# Side-chain replacements in a minibinder against a Streptomyces DUF2283 protein

The starting design was an 83-residue helical minibinder set against a DUF2283 domain-containing protein from Streptomyces. Its first helix lay across the target's helix and strands, its second covered the strands and an acidic loop, and its third met the target's helix.

Target: MTFHYTDPDGDGLHVEPTARFGQPAISIRAVRVDIEGASVAVHVPVDQVEELIAGIRDTARQAASEGAQR

Starting binder: SNDDDDDERDEAIMILAALLILAIRAAIDLARRGEMTAREADIFKTLFEKFRRRFPDQTRRVARTLGGDEAIAELRRLARRLS

Co-folded model of the target and the binder:
């Protein structure tokens, strides 16, 4: 599965599942469309990404819930 | 209501900001090992700066939690040294 974000200039992030040394990882690629061949990817272990994203989601939901209590 | 949709959009934007900051930290490690060029480092820096201008509140919240401003400054310093 791949996911991407594209800004109004057409630049973006591409997020793809991958495997590094037999471990699941996520490839995060930054792309510039105004410079031919200008892209770069880094690889982050999936469990690190999932842990961080879950924490951000919980924080965002908690803030929204507290606001709704007013 | 629109407030619930805004919260879900807010969360998605914060997740994107976090992914970008994580990518920048990985890029710093690569640059320190000589495995990333100054041009490549600049791509992440520029994209983050554009993202921050588009979504300043969501990015600020994530950057404070993850040290994103410090990571960007370090990447910029490394890119100058590599060029």

All structures and binding outcomes here were computed, not measured. Each mutant was made from the best binder so far, called the template, and compared with it.

## 1. Ala31Ser/Phe44Leu

Binder Ala31 in helix 1 had no steady contact, while Phe44 in helix 2 rested on target Ala30, Val40 and Val42. Swapping in this pair was predicted to leave a much weaker binder. No reliable bound arrangement emerged, so lost coverage of that hydrophobic patch was only a possible cause.

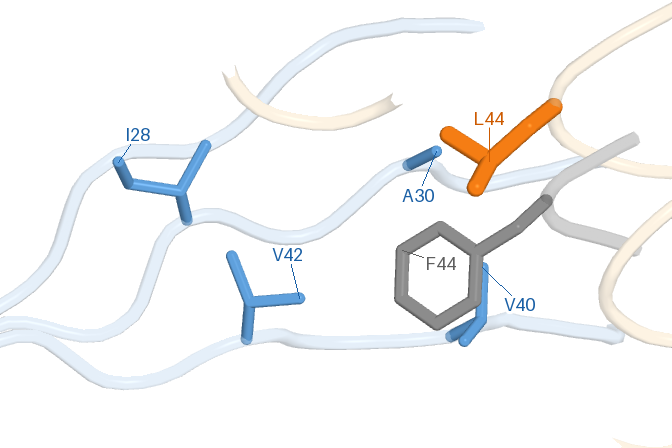
Phe44Leu, with the old side chain gray, the new one orange, and target Ile28, Ala30, Val40 and Val42 blue. These views use one predicted model apiece and draw its polar contacts as dashes; the text goes by what most predictions agree on, which may be fewer bonds.

## 2. Ala27Gln/Leu66Val

Binder Ala27 grazed target Val42, and Leu66 in helix 3 lay against target Leu52. For this mutant, predicted binding was far lower, and the binder could not be placed with confidence. Glutamine may have crowded a tight spot, or valine may have fallen short of its partner.

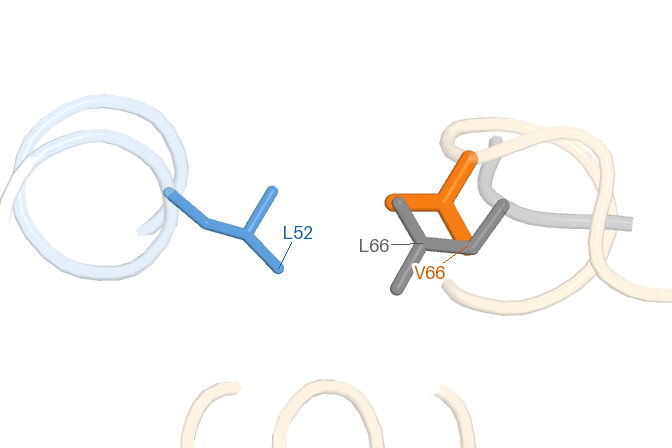
Leu66Val, overlaid on the template's pose, beside target Leu52.

## 3. Phe44Leu/Arg52Glu

Binder Phe44 covered target Ala30, Val40 and Val42, whereas Arg52 had no steady partner. Swapped into the template, these replacements impaired modelled binding. Leu44 only brushed target Ala30 and Val40, and binder Glu11 lost its salt bridge to target Arg57. Leucine probably filled the patch less well than the ring, though the charge reversal could also have mattered.

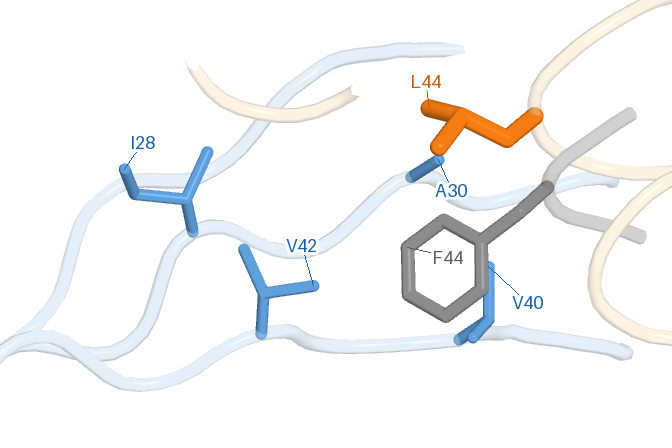
Phe44Leu against target Ile28, Ala30, Val40 and Val42.

## 4. Leu19Tyr/Ala27Phe/Phe51Tyr

Binder Leu19 touched target Ile28, Ala27 skimmed target Val42, and Phe51 leaned on target Tyr5. In this mutant, predicted recognition was far poorer than in the template. No trustworthy complex was obtained, but three larger side chains may have overfilled the interface.

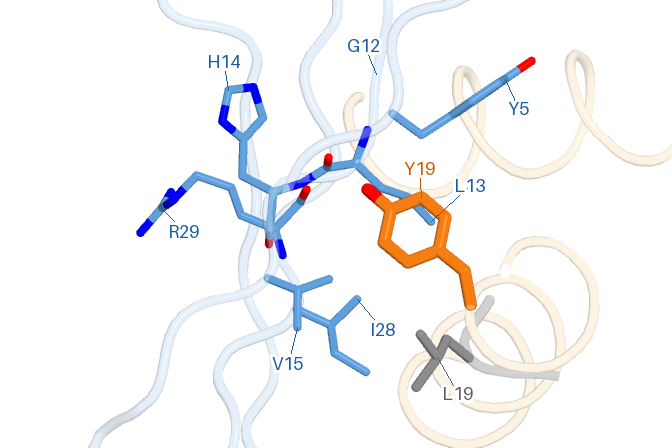
Leu19Tyr, overlaid on the template's pose, near target Leu13, Val15 and Ile28.

## 5. Leu22Tyr/Glu40Ser/Lys50Asn

Binder Leu22 met target Leu52, Glu40 met target Val40, and Lys50 formed salt bridges with target Asp7, Asp9 and Asp11. These replacements were expected to make a much weaker binder. Its placement was uncertain. Removing the positive charge from an acidic cluster was a plausible cause, inseparable here from the other two changes.

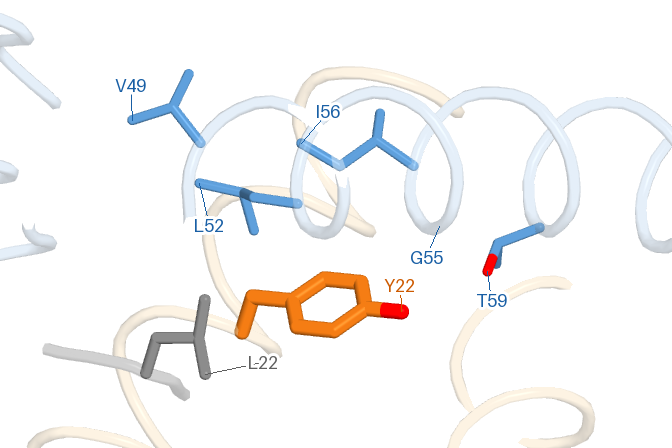
Leu22Tyr near target Val49, Leu52 and Ile56.

## 6. Glu11Pro/Ile43Val/Phe44Leu

Binder Glu11 paired with target Arg57. Ile43 nestled among target Ala30, Arg32, Ala38, Ser39 and Val40, beside the patch under binder Phe44. Computed binding for this mutant was far lower, with no dependable pose. Proline cannot form a salt bridge and may have disturbed helix 1, while both smaller side chains offered less packing surface.

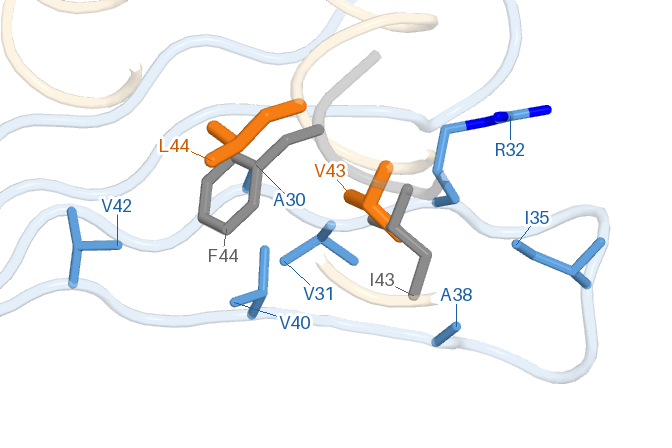
Ile43Val/Phe44Leu near target Ala30, Arg32, Ala38, Val40 and Val42.

## 7. Leu16Phe/Lys50Leu

Binder Leu16 in helix 1 sat on target Phe3 and Tyr5, and Lys50 faced the target's aspartates. Introduced into the template, the pair severely impaired predicted binding. No convincing complex was available to inspect. Since mutant 5 had also lost the lysine, suspicion fell on the missing charge.

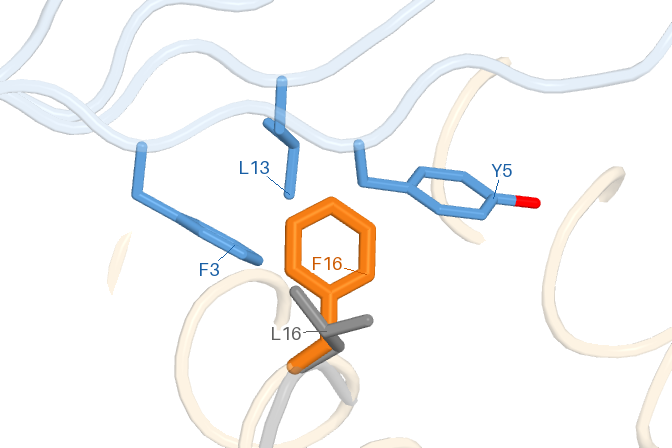
Leu16Phe, overlaid on the template's pose, with target Phe3, Tyr5 and Leu13.

## 8. Leu16Phe/Ala41Leu/Phe55His

Binder Leu16 touched target Phe3 and Tyr5, Ala41 had no steady contact, and the binder's loop residue Phe55 just reached target Tyr5. Modelled recognition improved, and this mutant became the template.

Phe16 kept the old partners and added target His4, while His55 packed against target Tyr5 and hydrogen-bonded to it. Leu41 stayed off the interface, and binder Thr46 gained target Arg32. Either new ring could have helped, and the result pointed further toward Lys50Leu as the trouble in mutant 7.

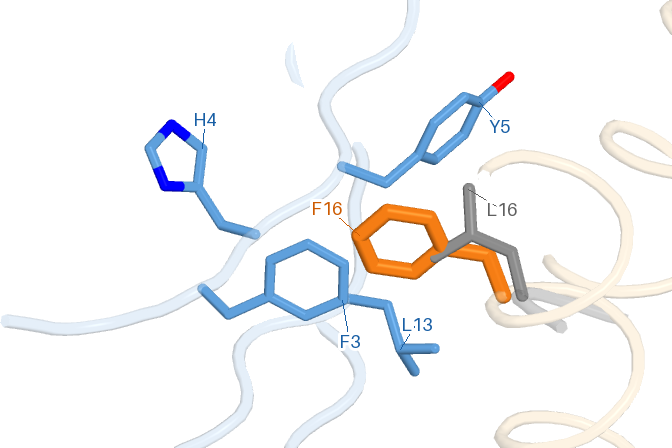
Leu16Phe with target Phe3, His4, Tyr5 and Leu13.

## 9. Ile15Arg/Ala27Arg

In binder helix 1, Ile15 lay on target Ile53 and Ala27 lightly touched target Val42. Swapping in both arginines gave a much weaker predicted binder, with no reliable placement. Long, charged side chains probably suited these nonpolar sites poorly.

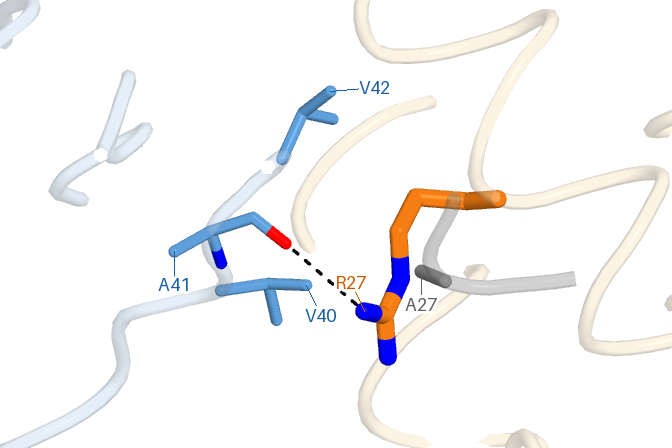
Ala27Arg beside target Val40, Ala41 and Val42.

## 10. Thr46Gln/His55Trp

Binder Thr46 rested against target Arg32, and His55 held its hydrogen bond to target Tyr5. For this pair, expected binding was lower. Gln46 hardly reached the arginine, and Trp55 still packed on the tyrosine but without the hydrogen bond. That suggested polar fit mattered more than ring size at position 55, although the glutamine may have shared the blame.

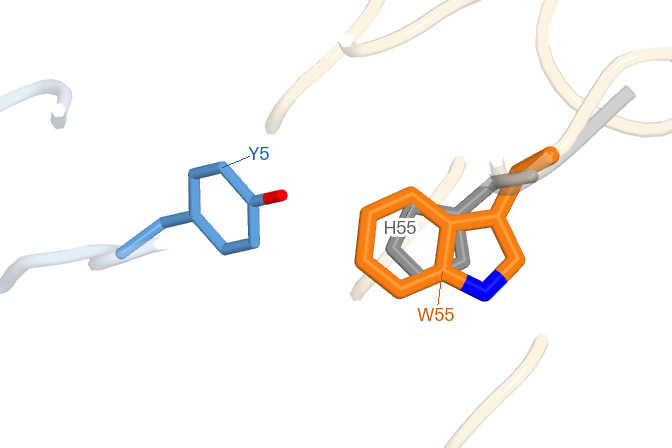
His55Trp beside target Tyr5.

## 11. Ala12Arg/Ala79Ile

Neither binder Ala12 in helix 1 nor Ala79 in helix 4 touched the target steadily. Placed in the template, the replacements boosted predicted binding, and both were carried forward.

Arg12 hydrogen-bonded to the backbone of target His4, and binder Met36 gained contact with target Val40. Arginine's reach to the strand seemed the likelier explanation, but Ile79, still away from the target, could have acted through the binder's fold.

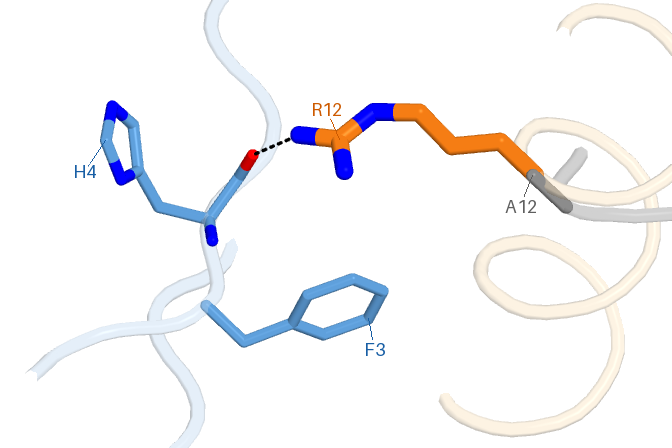
Ala12Arg with target Phe3 and His4.

## 12. Leu22Phe/Glu40Arg/Leu47Ile

Binder Leu22 now touched target Val44, Gln48 and Leu52, Glu40 met target Val40, and Leu47 covered target Asp11, Gly12, Leu13 and Ala30. Computed recognition was about equal to that of the template, which was retained.

Phe22 traded target Gln48 for Ile28, Ile47 traded target Leu13 for Arg32, and Arg40 kept the same partner despite its reversed charge. Gains and losses apparently balanced.

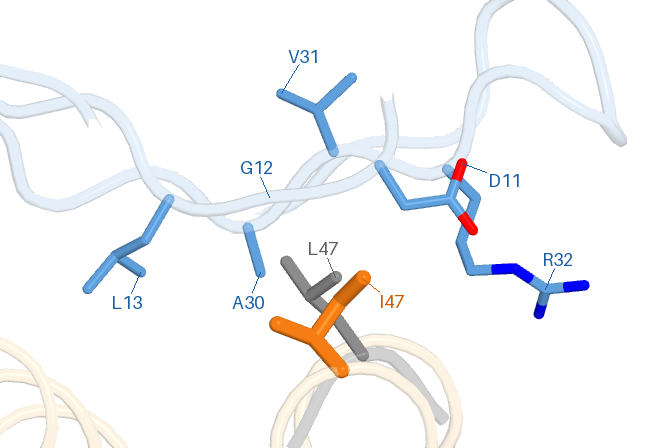
Leu47Ile among target Asp11, Gly12, Leu13, Ala30 and Arg32.

## 13. Phe16Glu/Glu40Asp

Binder Phe16 spanned target Phe3, His4, Tyr5 and Leu13, and Glu40 lay on target Val40. These replacements were predicted to leave a weaker binder. Glu16 retained only target Phe3 and Tyr5, binder His55 lost its hydrogen bond, and Asp40 kept its contact. A carboxylate was probably a poor substitute for a ring on this largely aromatic surface.

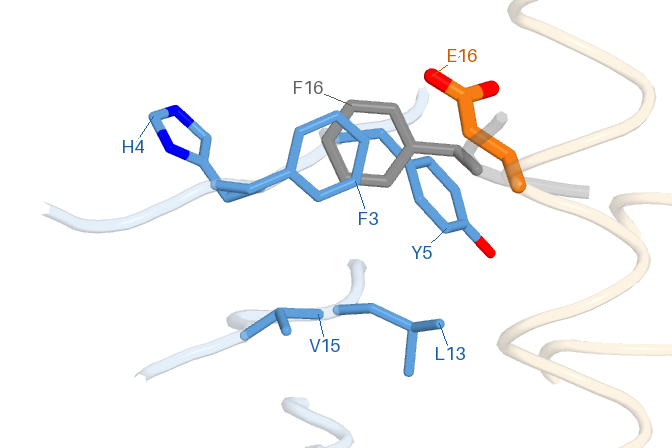
Phe16Glu near target Phe3, His4, Tyr5 and Leu13.

## 14. Phe51Met/Thr65Glu

Binder Phe51 in helix 2 leaned on target Tyr5, and Thr65 in helix 3 grazed target Thr59. For this mutant, modelled binding was higher, and it became the template.

Both new residues kept the old contacts, so the gain had no clear local explanation. Elsewhere, binder Met14 picked up target Thr59 and Ala60, and binder Arg54 formed a salt bridge with target Asp9. Flexible methionine at position 51 may have let the helices settle differently.

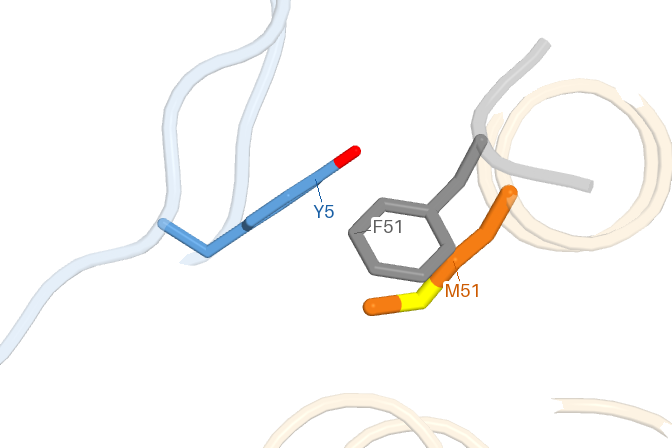
Phe51Met beside target Tyr5.

## 15. Asp29Glu/Asp57Glu/Thr59Val

Binder Asp29 in helix 1 and binder Asp57 and Thr59 in helix 3 had no steady target partners. Swapping these replacements in did not appreciably alter predicted binding, and the template stayed. The new residues also remained off the interface. Binder Arg54 lost its bridge to target Asp9, suggesting that this pairing was dispensable.

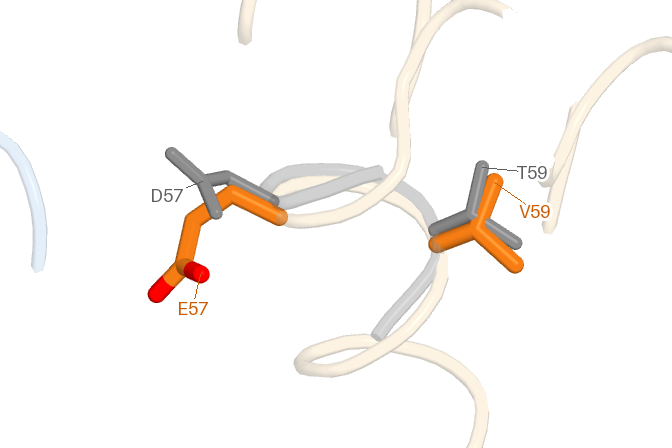
Asp57Glu/Thr59Val, with no target residue close enough to be drawn.

## 16. Ala18Arg/Leu19Tyr/Arg61Gln

Binder Ala18 fitted against target Leu52 and Ile56, and Leu19 loosely touched a nonpolar patch including target Phe3, Val15 and Ile28. Binder Arg61 met target Ala63 and paired with target Glu66. In this mutant, expected recognition was poorer than in the template.

Tyr19 packed against target Phe3, Val15 and Ile26, but Arg18 and Gln61 had no steady partners, and binder Glu11 lost target Arg57 and Ala60. A looser hold on the target's helix probably outweighed the tyrosine's new contacts.

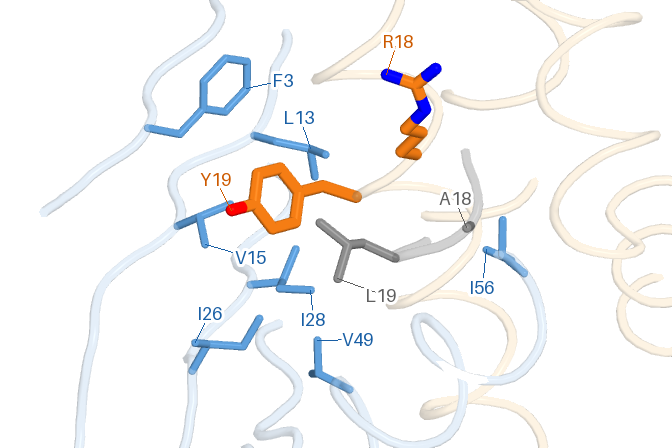
Ala18Arg/Leu19Tyr near target Phe3, Val15, Ile26 and Ile56.

## 17. Phe44Leu/Lys50Arg

Binder Phe44 still covered target Ala30, Val40 and Val42, and Lys50 bridged target Asp7, Asp9 and Asp11. Swapping in this pair gave a much weaker binder in the prediction.

Leu44 held only target Val40. Arg50 exchanged target Asp7 for Asp34 and came close to the like charge of target Arg32. That repulsion may have compounded the thinner packing, though the arginine was never tested alone.

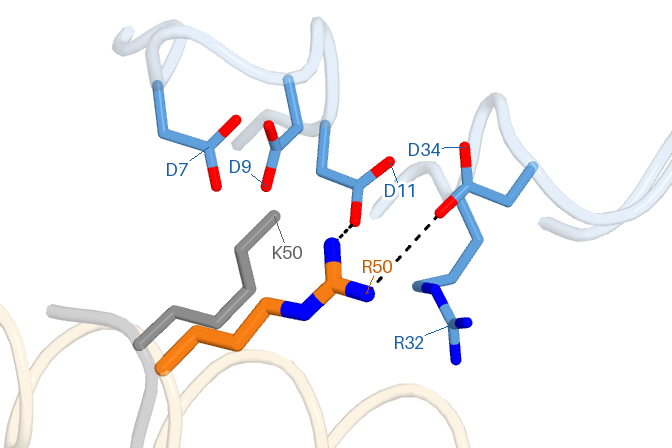
Lys50Arg among target Asp7, Asp9, Asp11, Arg32 and Asp34.

## 18. Phe16Leu/Leu47Lys

Binder Phe16 lay across target Phe3, His4, Tyr5 and Leu13, and Leu47 across target Asp11, Gly12, Leu13 and Ala30. For this mutant, computed binding was far lower.

Leu16 kept only target Tyr5 and Leu13, and binder Arg12 lost its backbone hydrogen bond. Lys47 turned to target Tyr5, Asp7 and the backbone of Asp11. Its new polar bonds apparently did not repay the lost hydrophobic packing at both positions.

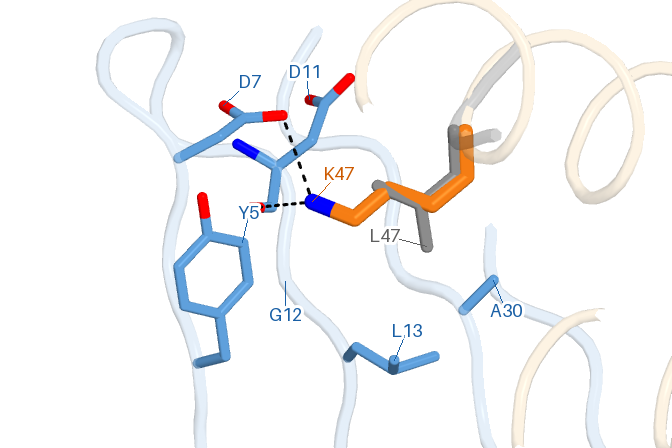
Leu47Lys near target Tyr5, Asp7, Asp11, Leu13 and Ala30.

## The final design and what the predictions favored

Mutant 14 was the overall best, carrying Ala12Arg/Leu16Phe/Ala41Leu/Phe51Met/Phe55His/Ala79Ile. It was predicted to bind far better than the starting design, with a confidently modelled interface.

Final binder: SNDDDDDERDERIMIFAALLILAIRAAIDLARRGEMTARELDIFKTLFEKMRRRHPDQTRRVARELGGDEAIAELRRLIRRLS

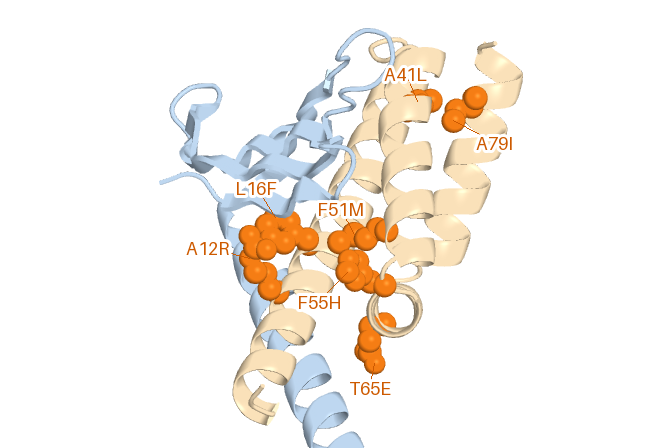
The final complex, with the target pale blue, the binder pale orange, and side chains that differ from the start as orange spheres.

Because replacements always came in groups, preferences at single positions remained inferences. Over the target's strands, the predictions favored hydrophobic coverage from binder Phe16, Ile43, Phe44 and Leu47, with Met51 against target Tyr5. Beside that patch they favored a long hydrogen-bond donor at binder position 12, histidine at 55, and lysine at 50 facing the target's aspartates. Along the target's helix, they favored nonpolar binder Ile15, Ala18 and Leu66, flanked by salt bridges from binder Glu11 and Arg61.

The changes to avoid in the binder, by these predictions, were shrinking Phe44 to leucine, replacing Lys50 even with arginine, enlarging Ala27, putting tyrosine at 19, and introducing charge at positions 15, 16, 18 or 47.